# Reading a minibinder's interface with gamma-glutamylcyclotransferase

A lone tryptophan near the end of the target's chain marks a site made of hydrophobic strands, a helix rich in acidic residues and several loops. The target is a gamma-glutamylcyclotransferase from Burkholderiales, and the binder is a 90-residue minibinder.

Target sequence: MFSSSTLRRGEANDINRLQPAPRYLGQARIGGVLYDLGPYPGLVLGGAEPVLGEVYAIAPELERQLDVIEEVAPVPSGEYARRHVELVLDGRPLRCLVYEIDPARVRGRPRITTGDWLQRR

Starting binder: QSRFLKALDGLSDEERRKKLKEGLDFVRALAKEYYSSGSSPSSSSFSISFKNKEFSEFAILRSFERRKEKARSAPLYPEIRKRIEELLKQ

Co-folded model of the target and the binder:
């Protein structure tokens, strides 16, 4: 999911135009490494270090749009791959869609040591 | 540094909103066309995201521009080409 973690007072936020709208459920941590690619992060899954993410409920039509936005469909660009991770939110196990960057794309890029794109330094 | 990112930064707020609307309309149309042809997906009811709003807008705009160029030269997707042409005339 690529939605903002903080809602602005301006409801004209462009991300709110996604339809059907995702429903925010909370924050969770999964094992991985975030890399700083400049204008955006890249996630590589695995390992024991936590990465903070936002969990959303999504309708099937929105999921299809996310695949297009992340360029995994109709013709994959090769930058991101569609993955699923298991996590627990509020005591409930969830299987969540996540987009993992190709590890070759992060060679030599700085790691975001906080595990949180919004608190990168 | 990407020249594409710098070109996006040069847009007024109104120009950016218009391009984002075009990109969102394109994304919906492409997703509908691609998945309505019997391609697979989906079993995911949940997602986890590590990105902020600024990247989401960038990703939509980047995807729109890349696919607009591909649609002009990609005879394998005539319905997508027609859809792009319709969106560009709005």
């Amino acid at each position: 999911m690529f939605s903002s973690s903080t809602l602005r007072r301006g409801e004209a936020n462009d991300i709110n135009r996604l339809q059907p709208a995702p429903r925010y459920l909370g924050q969770a941590r999964i094992g991985g490494v975030l890399y700083d690619l400049g204008p955006y992060p890249g996630l590589v899954l695995g390992g024991a270090e936590p990465v903070l993410g936002e969990v959303y409920a999504i309708a099937p039509e929105l999921e299809r749009q996310l695949d297009v936005i992340e360029e995994v469909a109709p013709v994959p660009s090769g930058e991101y791959a569609r993955r699923h991770v298991e996590l627990v939110l509020d005591g409930r196990p969830l299987r969540c869609l996540v987009y993992e960057i190709d590890p070759a794309r992060v060679r030599g890029r700085p790691r975001i040591t906080t595990g949180d794109w919004l608190q990168r330094r | 540094q990407s020249r594409f990112l710098k070109a996006l930064d040069g847009l007024s707020d109104e120009e950016r909103r218009k391009k984002l609307k075009e990109g969102l309309d394109f994304v919906r149309a492409l997703a509908k066309e691609y998945y309505s042809s019997g391609s697979s997906p989906s079993s995911s009811s949940f997602s986890i995201s590590f990105k902020n709003k600024e990247f989401s807008e960038f990703a939509i705009l980047r995807s729109f521009e890349r696919r607009k160029e591909k649609a002009r030269s990609a005879p394998l997707y005539p319905e997508i080409r027609k859809r792009i042409e319709e969106l560009l005339k709005q």

Every structure here is predicted, and every binding outcome is computed from those structures rather than measured. Each mutant is made from the baseline, the best design so far, and compared with it. Replacements are always in the binder.

## F50W/F58V/R62N

Problem: Is F50W/F58V/R62N worth making?

Solution: Probably not; binding is predicted to fall sharply. In the baseline, loop residue Phe50 nestles among target Ile30, Leu34, Leu43 and Val98. On binder helix 3, Phe58 touches target Tyr40 and Arg62 pairs with target Glu79. The mutant has no reliable pose, so crowding, reduced packing and lost charge all remain possible causes.

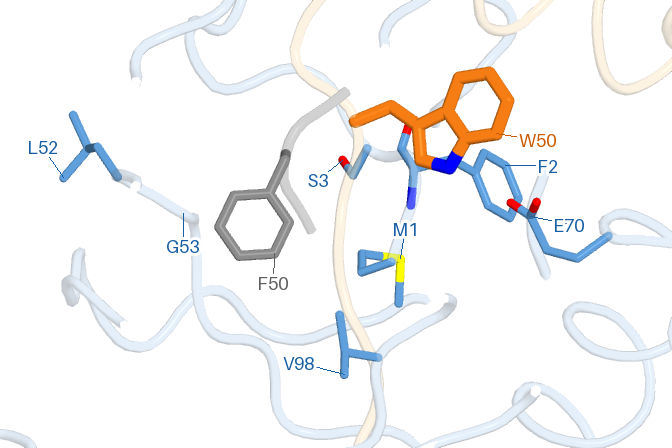
F50W laid onto the baseline pose, with the old side chain gray, the new one orange and target residues, including Leu52, Gly53 and Val98, blue. These views use one predicted model apiece and draw its polar contacts as dashes; the description keeps to bonds found in a majority of the models.

## L20E/S44Q/F55Y

Problem: Would you expect L20E/S44Q/F55Y to loosen the binder's hold?

Solution: Yes, the predicted hold loosens greatly, leaving no trustworthy placement. Baseline Leu20, on helix 2, rests against target Asp14, which a glutamate might repel. In the binder's loops, Ser44 hydrogen-bonds to target Glu63, Arg82 and His84, a network the longer glutamine may not fit, while Phe55 touches target Tyr40.

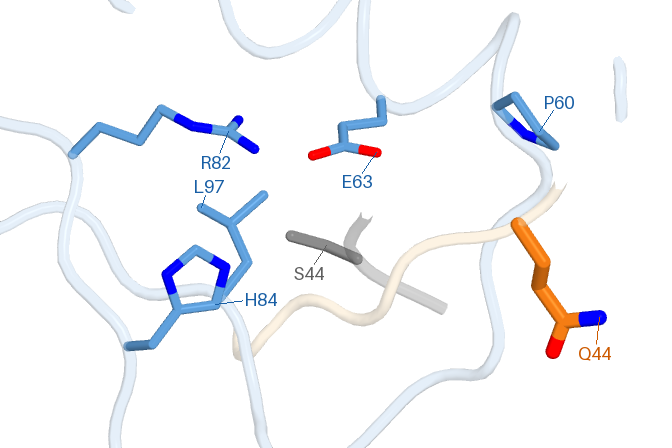
S44Q laid onto the baseline pose near target Glu63, Arg82 and His84.

## L20K/R28H/Y34L

Problem: What is the net effect of L20K/R28H/Y34L?

Solution: A large predicted loss in binding. Three contacts of binder helix 2 are altered together: Leu20 with target Asp14, Arg28 with the backbone of target Arg17, and Tyr34 with target Ala73 and Pro74. Histidine and leucine may lack the reach, but the complex is too uncertain to tell.

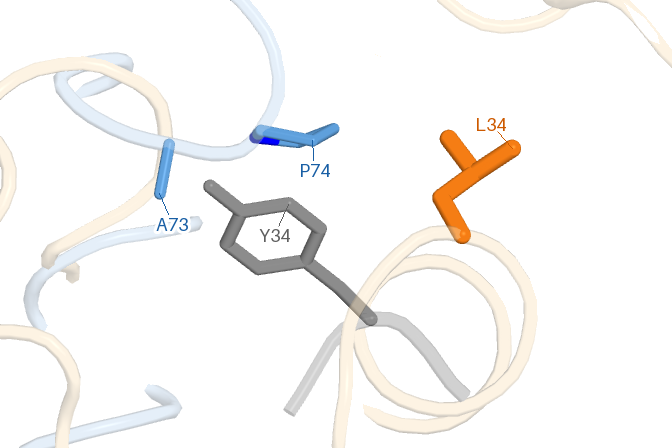
Y34L overlaid on the baseline pose beside target Ala73 and Pro74.

## F46M

Problem: How does F46M stack up against the baseline?

Solution: Behind it in predicted binding. Phe46, on the binder's strand, lies against target Leu25, Ala57, Leu94 and Cys96. Methionine keeps the backbone hydrogen bond to target Leu97 but loses Leu94, and binder Asn52 leaves target Leu118. The broad ring probably fills this hydrophobic patch better than a flexible chain.

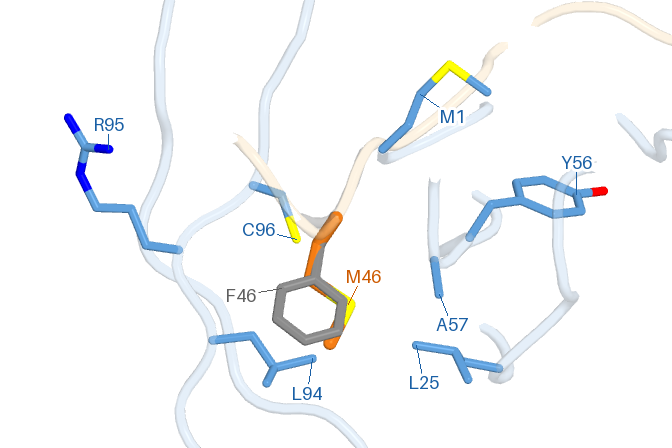
F46M among target Leu25, Ala57, Leu94 and Cys96.

## K53Y/S63F/R67K

Problem: With K53Y/S63F/R67K, is binding tightened or loosened?

Solution: Greatly loosened, by the look of the prediction. Baseline loop residue Lys53 only grazes the target, whereas Ser63 and Arg67 on helix 3 hydrogen-bond to the backbone of target Val68. Phenylalanine has no hydroxyl and lysine has fewer donors than arginine, though no dependable pose confirms either explanation.

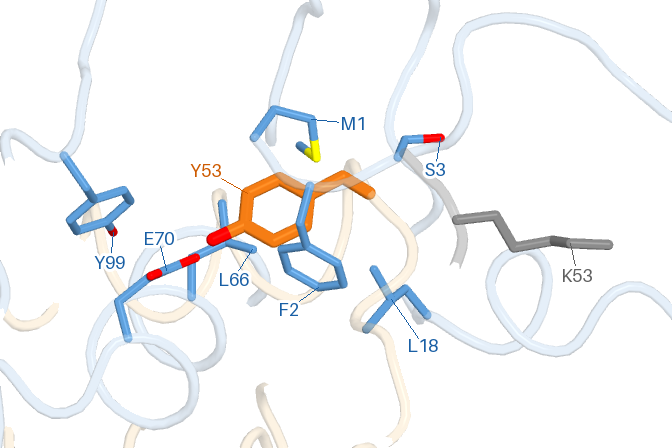
K53Y overlaid on the baseline pose with target Leu18, Leu66, Glu70 and Tyr99.

## A31F

Problem: What does A31F do to affinity?

Solution: It sharply reduces predicted affinity, and no convincing complex forms. Ala31 on binder helix 2 sits against target Arg64 and Gln65. Where two helices meet this closely, there is probably room for a methyl group but not a ring.

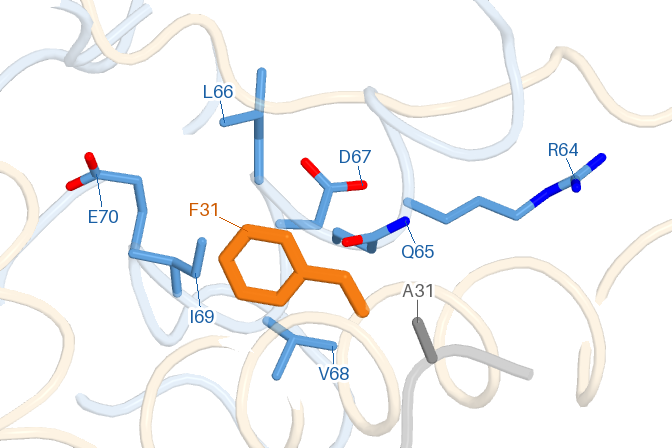
A31F laid onto the baseline pose against target Arg64, Gln65 and Val68.

## N52L/K53M/R62Q

Problem: Is N52L/K53M/R62Q worth trying?

Solution: Probably not; a steep fall in binding is predicted, with no settled pose. Binder loop residue Asn52 hydrogen-bonds to the target's tryptophan, Trp117, which leucine's side chain cannot do. Glutamine cannot reproduce the salt bridge from Arg62 to target Glu79, and K53M removes another positive charge. Their separate effects are unknown.

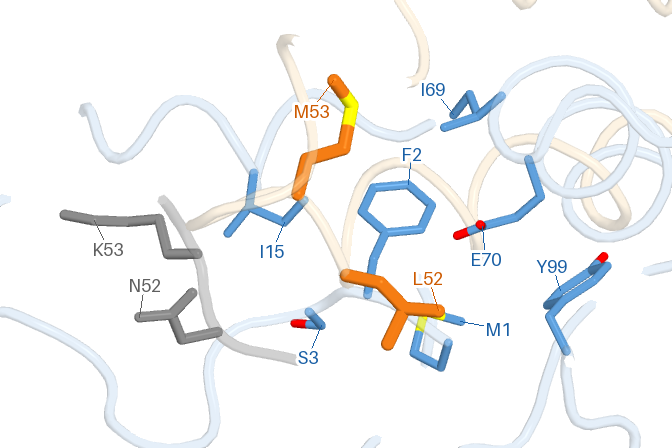
N52L/K53M overlaid on the baseline pose with target Ile69, Glu70 and Tyr99.

## V27L/S47I/S63F

Problem: Would you expect V27L/S47I/S63F to loosen the hold?

Solution: Yes, the modelled hold is far weaker. In the baseline, Val27 on helix 2 meets target Gln65, Val68 and Ile69, strand residue Ser47 pairs with target Tyr56, and Ser63 bonds to the target's backbone. All three grow, so crowding is plausible, but the mutant cannot be placed reliably.

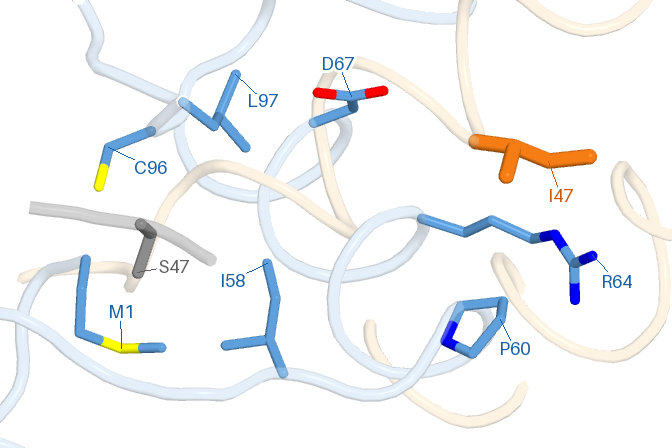
S47I laid onto the baseline pose near target Ile58, Cys96 and Leu97.

## R17K

Problem: What is the net effect of R17K on binding?

Solution: Essentially none is predicted. Binder Arg17, on helix 2, merely brushes the target's own Arg17, and lysine makes no lasting contact. Contacts appear elsewhere, with target Tyr40 and Pro74, without evident benefit. The starting design remains the baseline.

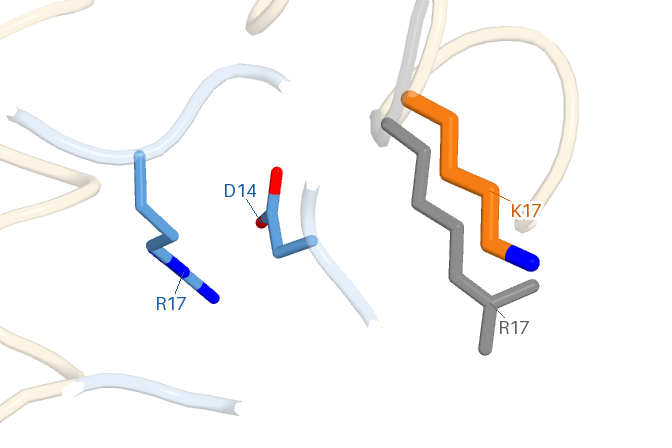
Binder R17K near target Asp14 and Arg17.

## L20M/F46M/F50M

Problem: How does L20M/F46M/F50M compare with the baseline?

Solution: Far behind it in computed binding, with no credible pose. Both phenylalanines that lie against the target's hydrophobic strands are gone, as is the leucine beside target Asp14. F46M alone is unfavorable, and the deeper loss suggests that at least one other replacement adds to the cost.

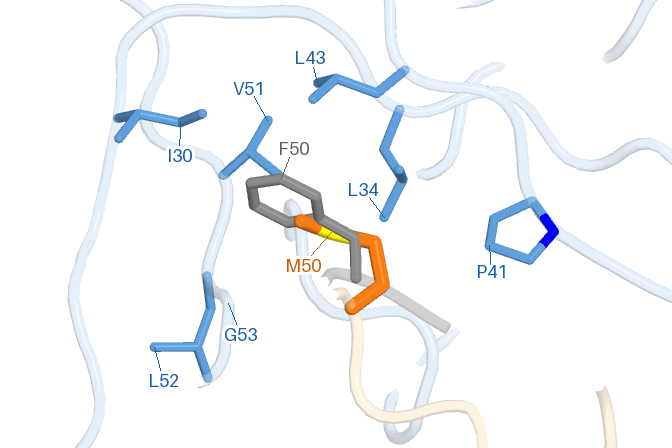
F50M among target Ile30, Leu34, Leu43 and Val51.

## S47V/E54P/R67Y

Problem: With S47V/E54P/R67Y, is binding tightened or loosened?

Solution: Tightened, according to the prediction, and this mutant becomes the baseline. Val47 keeps serine's backbone bond to target Tyr56 and its contacts with target Ile58 and Leu97, and now also packs against Tyr56. Valine's branched shape generally suits a strand. In the binder's loop, Pro54 reaches the same tyrosine, where Glu54 has no stable contact.

Tyr67 preserves arginine's bonds to the backbone of target Val68 and Ala73 and adds packing against Val68 and Glu71. Binder Lys70 gains a salt bridge to target Glu71, while binder Ser63 loses its hydrogen bond. Added packing may explain the gain, but no single replacement can claim it.

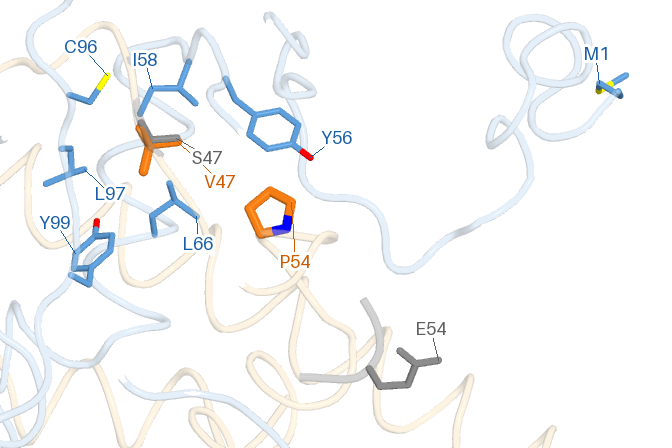
S47V/E54P beside target Tyr56, Ile58 and Leu97.

## F50Y

Problem: What does F50Y do to affinity?

Solution: It leaves predicted affinity about where it is. Tyrosine keeps contact with target Leu34, Leu43 and Val98, gives up Ile30, Val51 and Gly53, and hydrogen-bonds to the backbone of target Leu43 and Tyr99. The new contacts may simply offset the lost ones. The baseline keeps Phe50.

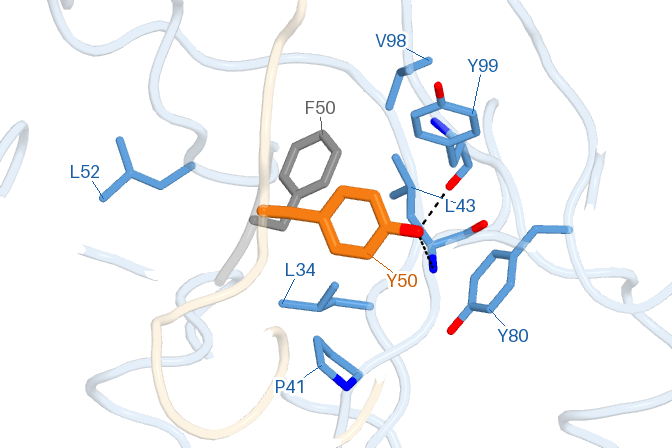
F50Y among target Leu34, Pro41, Leu43, Val98 and Tyr99.

## V27E/F50V/F58Y

Problem: Is V27E/F50V/F58Y worth adopting?

Solution: Not for binding; little change is expected. Glu27 still touches target Val68 and Ile69, and Tyr58 retains phenylalanine's contacts with target Pro39 and Tyr40. Val50 reaches less of the pocket but holds target Leu34, Leu43 and Val51. In this combination, at least, binder position 50 does not seem to need a ring.

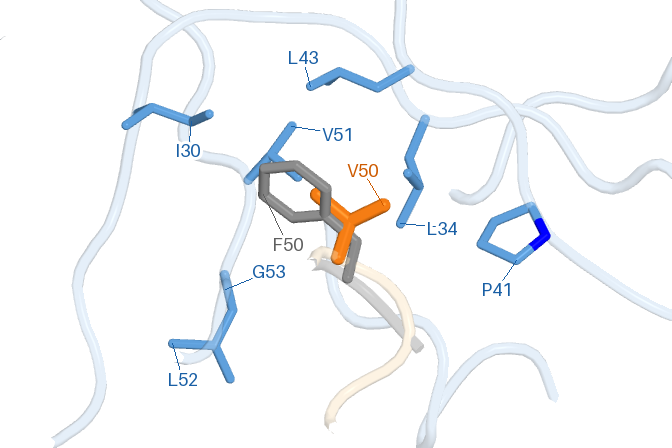
F50V among target Ile30, Leu34, Leu43 and Val51.

## S45V

Problem: Would you expect S45V to loosen the hold?

Solution: No, the predicted hold is about the same, although the pose shifts. Binder loop residue Ser45 pairs with the backbone of target Ile58; valine pairs with target Tyr56 instead and leans on Ile58 and Leu97. Binder Ser43 takes over the Ile58 bond, and binder Ser42 replaces Ser44 at target Glu63. The serine run seems able to slide, but the baseline stays.

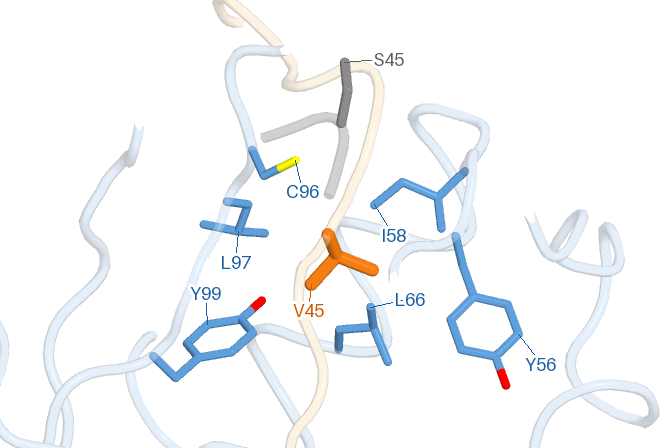
S45V near target Tyr56, Ile58 and Leu97, with the old binder laid onto the new pose.

## R28L/S43R/S45Y

Problem: What is the net effect of R28L/S43R/S45Y?

Solution: A large loss in computed binding, with the placement unresolved. Leucine cannot make Arg28's hydrogen bond to the backbone of target Arg17. Binder Ser43, just touching target Glu63, and Ser45, paired with target Ile58, both become bulky. The lost bond, a crowded loop or both could be responsible.

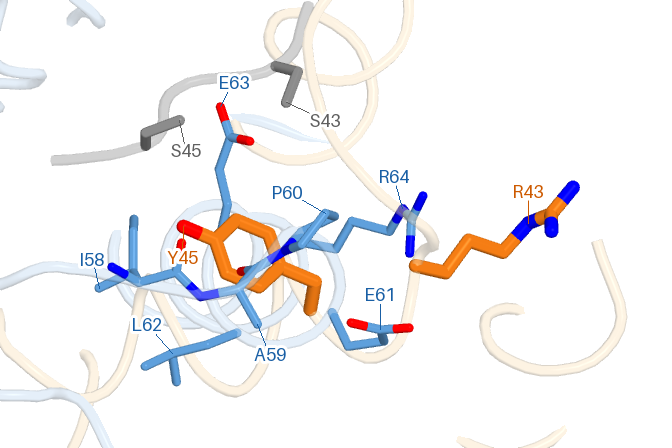
S43R/S45Y overlaid on the baseline pose near target Ile58, Pro60 and Glu63.

## V27L

Problem: How does V27L stack up against the baseline?

Solution: Roughly level in predicted binding, so Val27 stays. Leucine keeps target Val68 but loses Gln65 and Ile69, while binder Arg28 picks up Gln65. This tolerance hints that the V27L/S47I/S63F loss involves the other replacements, although the baseline now differs.

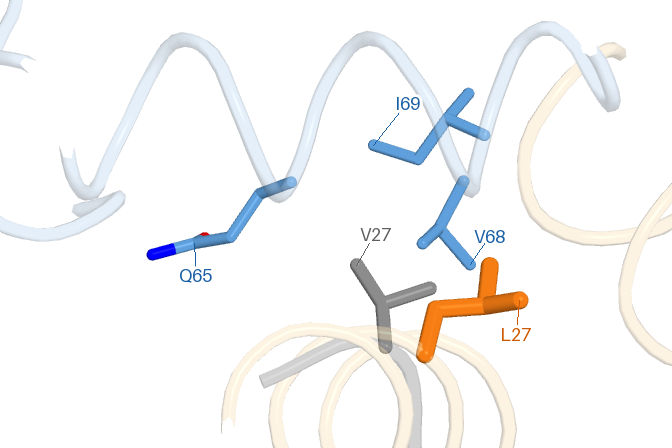
V27L beside target Gln65, Val68 and Ile69.

## Y35W/A59Y/Y67M

Problem: Does Y35W/A59Y/Y67M tighten or loosen binding?

Solution: It loosens it, as modelled. On binder helix 2, Trp35 still touches target Arg64 but loses tyrosine's hydrogen bond to target Asp67. Met67 loses the bonds to the backbone of target Val68 and Ala73. On helix 3, Tyr59 reaches target Tyr40 and Glu70, where alanine hardly makes contact, but this apparently cannot repay the losses.

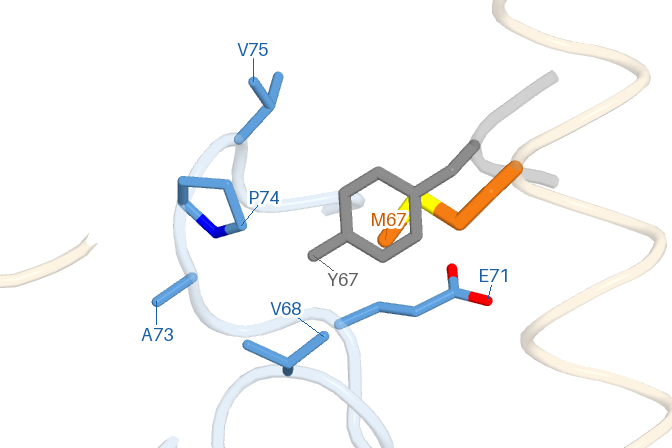
Y67M near target Val68, Glu71, Ala73 and Pro74.

## Y77S

Problem: What does Y77S do to affinity?

Solution: It raises predicted affinity, and the replacement is kept. Neither tyrosine nor serine at this binder loop position stays in contact with the target, so the contacts do not explain the gain.

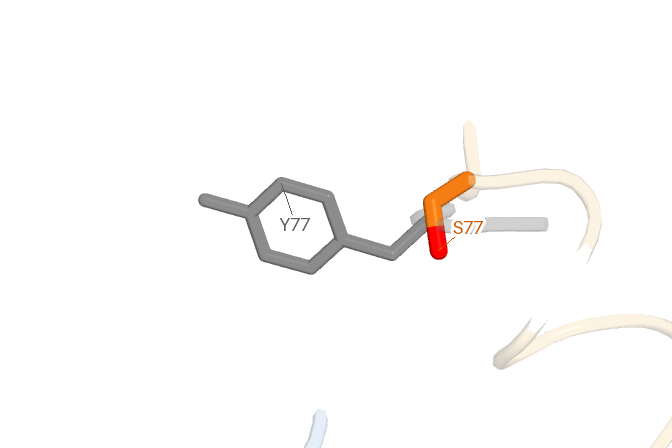
Y77S, with no target residue close enough to be drawn.

## S47V/E54P/R67Y/Y77S

The best design overall carries these four replacements, and its predicted binding is far better than that of the starting binder.

Final binder: QSRFLKALDGLSDEERRKKLKEGLDFVRALAKEYYSSGSSPSSSSFVISFKNKPFSEFAILRSFERYKEKARSAPLSPEIRKRIEELLKQ

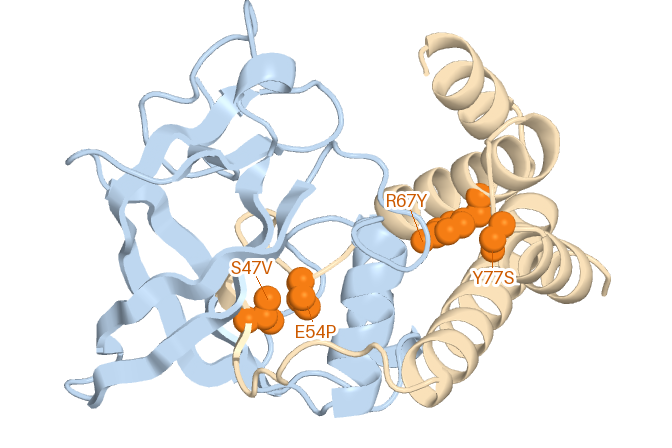
The final complex, with the target pale blue, the binder pale orange and the S47V/E54P/R67Y/Y77S side chains as orange spheres.

## What this target wants from a binder

The predictions favor a binder strand whose backbone pairs with target Glu54, Tyr56 and Leu97, and whose side chains are hydrophobic. Binder Phe46 is preferred to methionine, with Val47 and Ile48 packing alongside it and Pro54 meeting target Tyr56. Binder position 50 occupies a hydrophobic pocket that accepts phenylalanine, tyrosine or, in one combination, valine.

Along the target's helix and the loop after it, the favored binder has a small Ala31, a more tolerant position 27, and hydrogen-bonding tyrosines at 35 and 67. Its Arg62, Arg66 and Lys70 complement the acidic patch of target Glu71 and Glu79. Away from the interface, serine is preferred to tyrosine at binder position 77.

The predictions argue most directly against a bulky ring at binder position 31. They also disfavor combinations that put phenylalanine at 63 or replace the polar side chains of Arg28, Ser44 or Arg62, though none of those replacements is tested alone.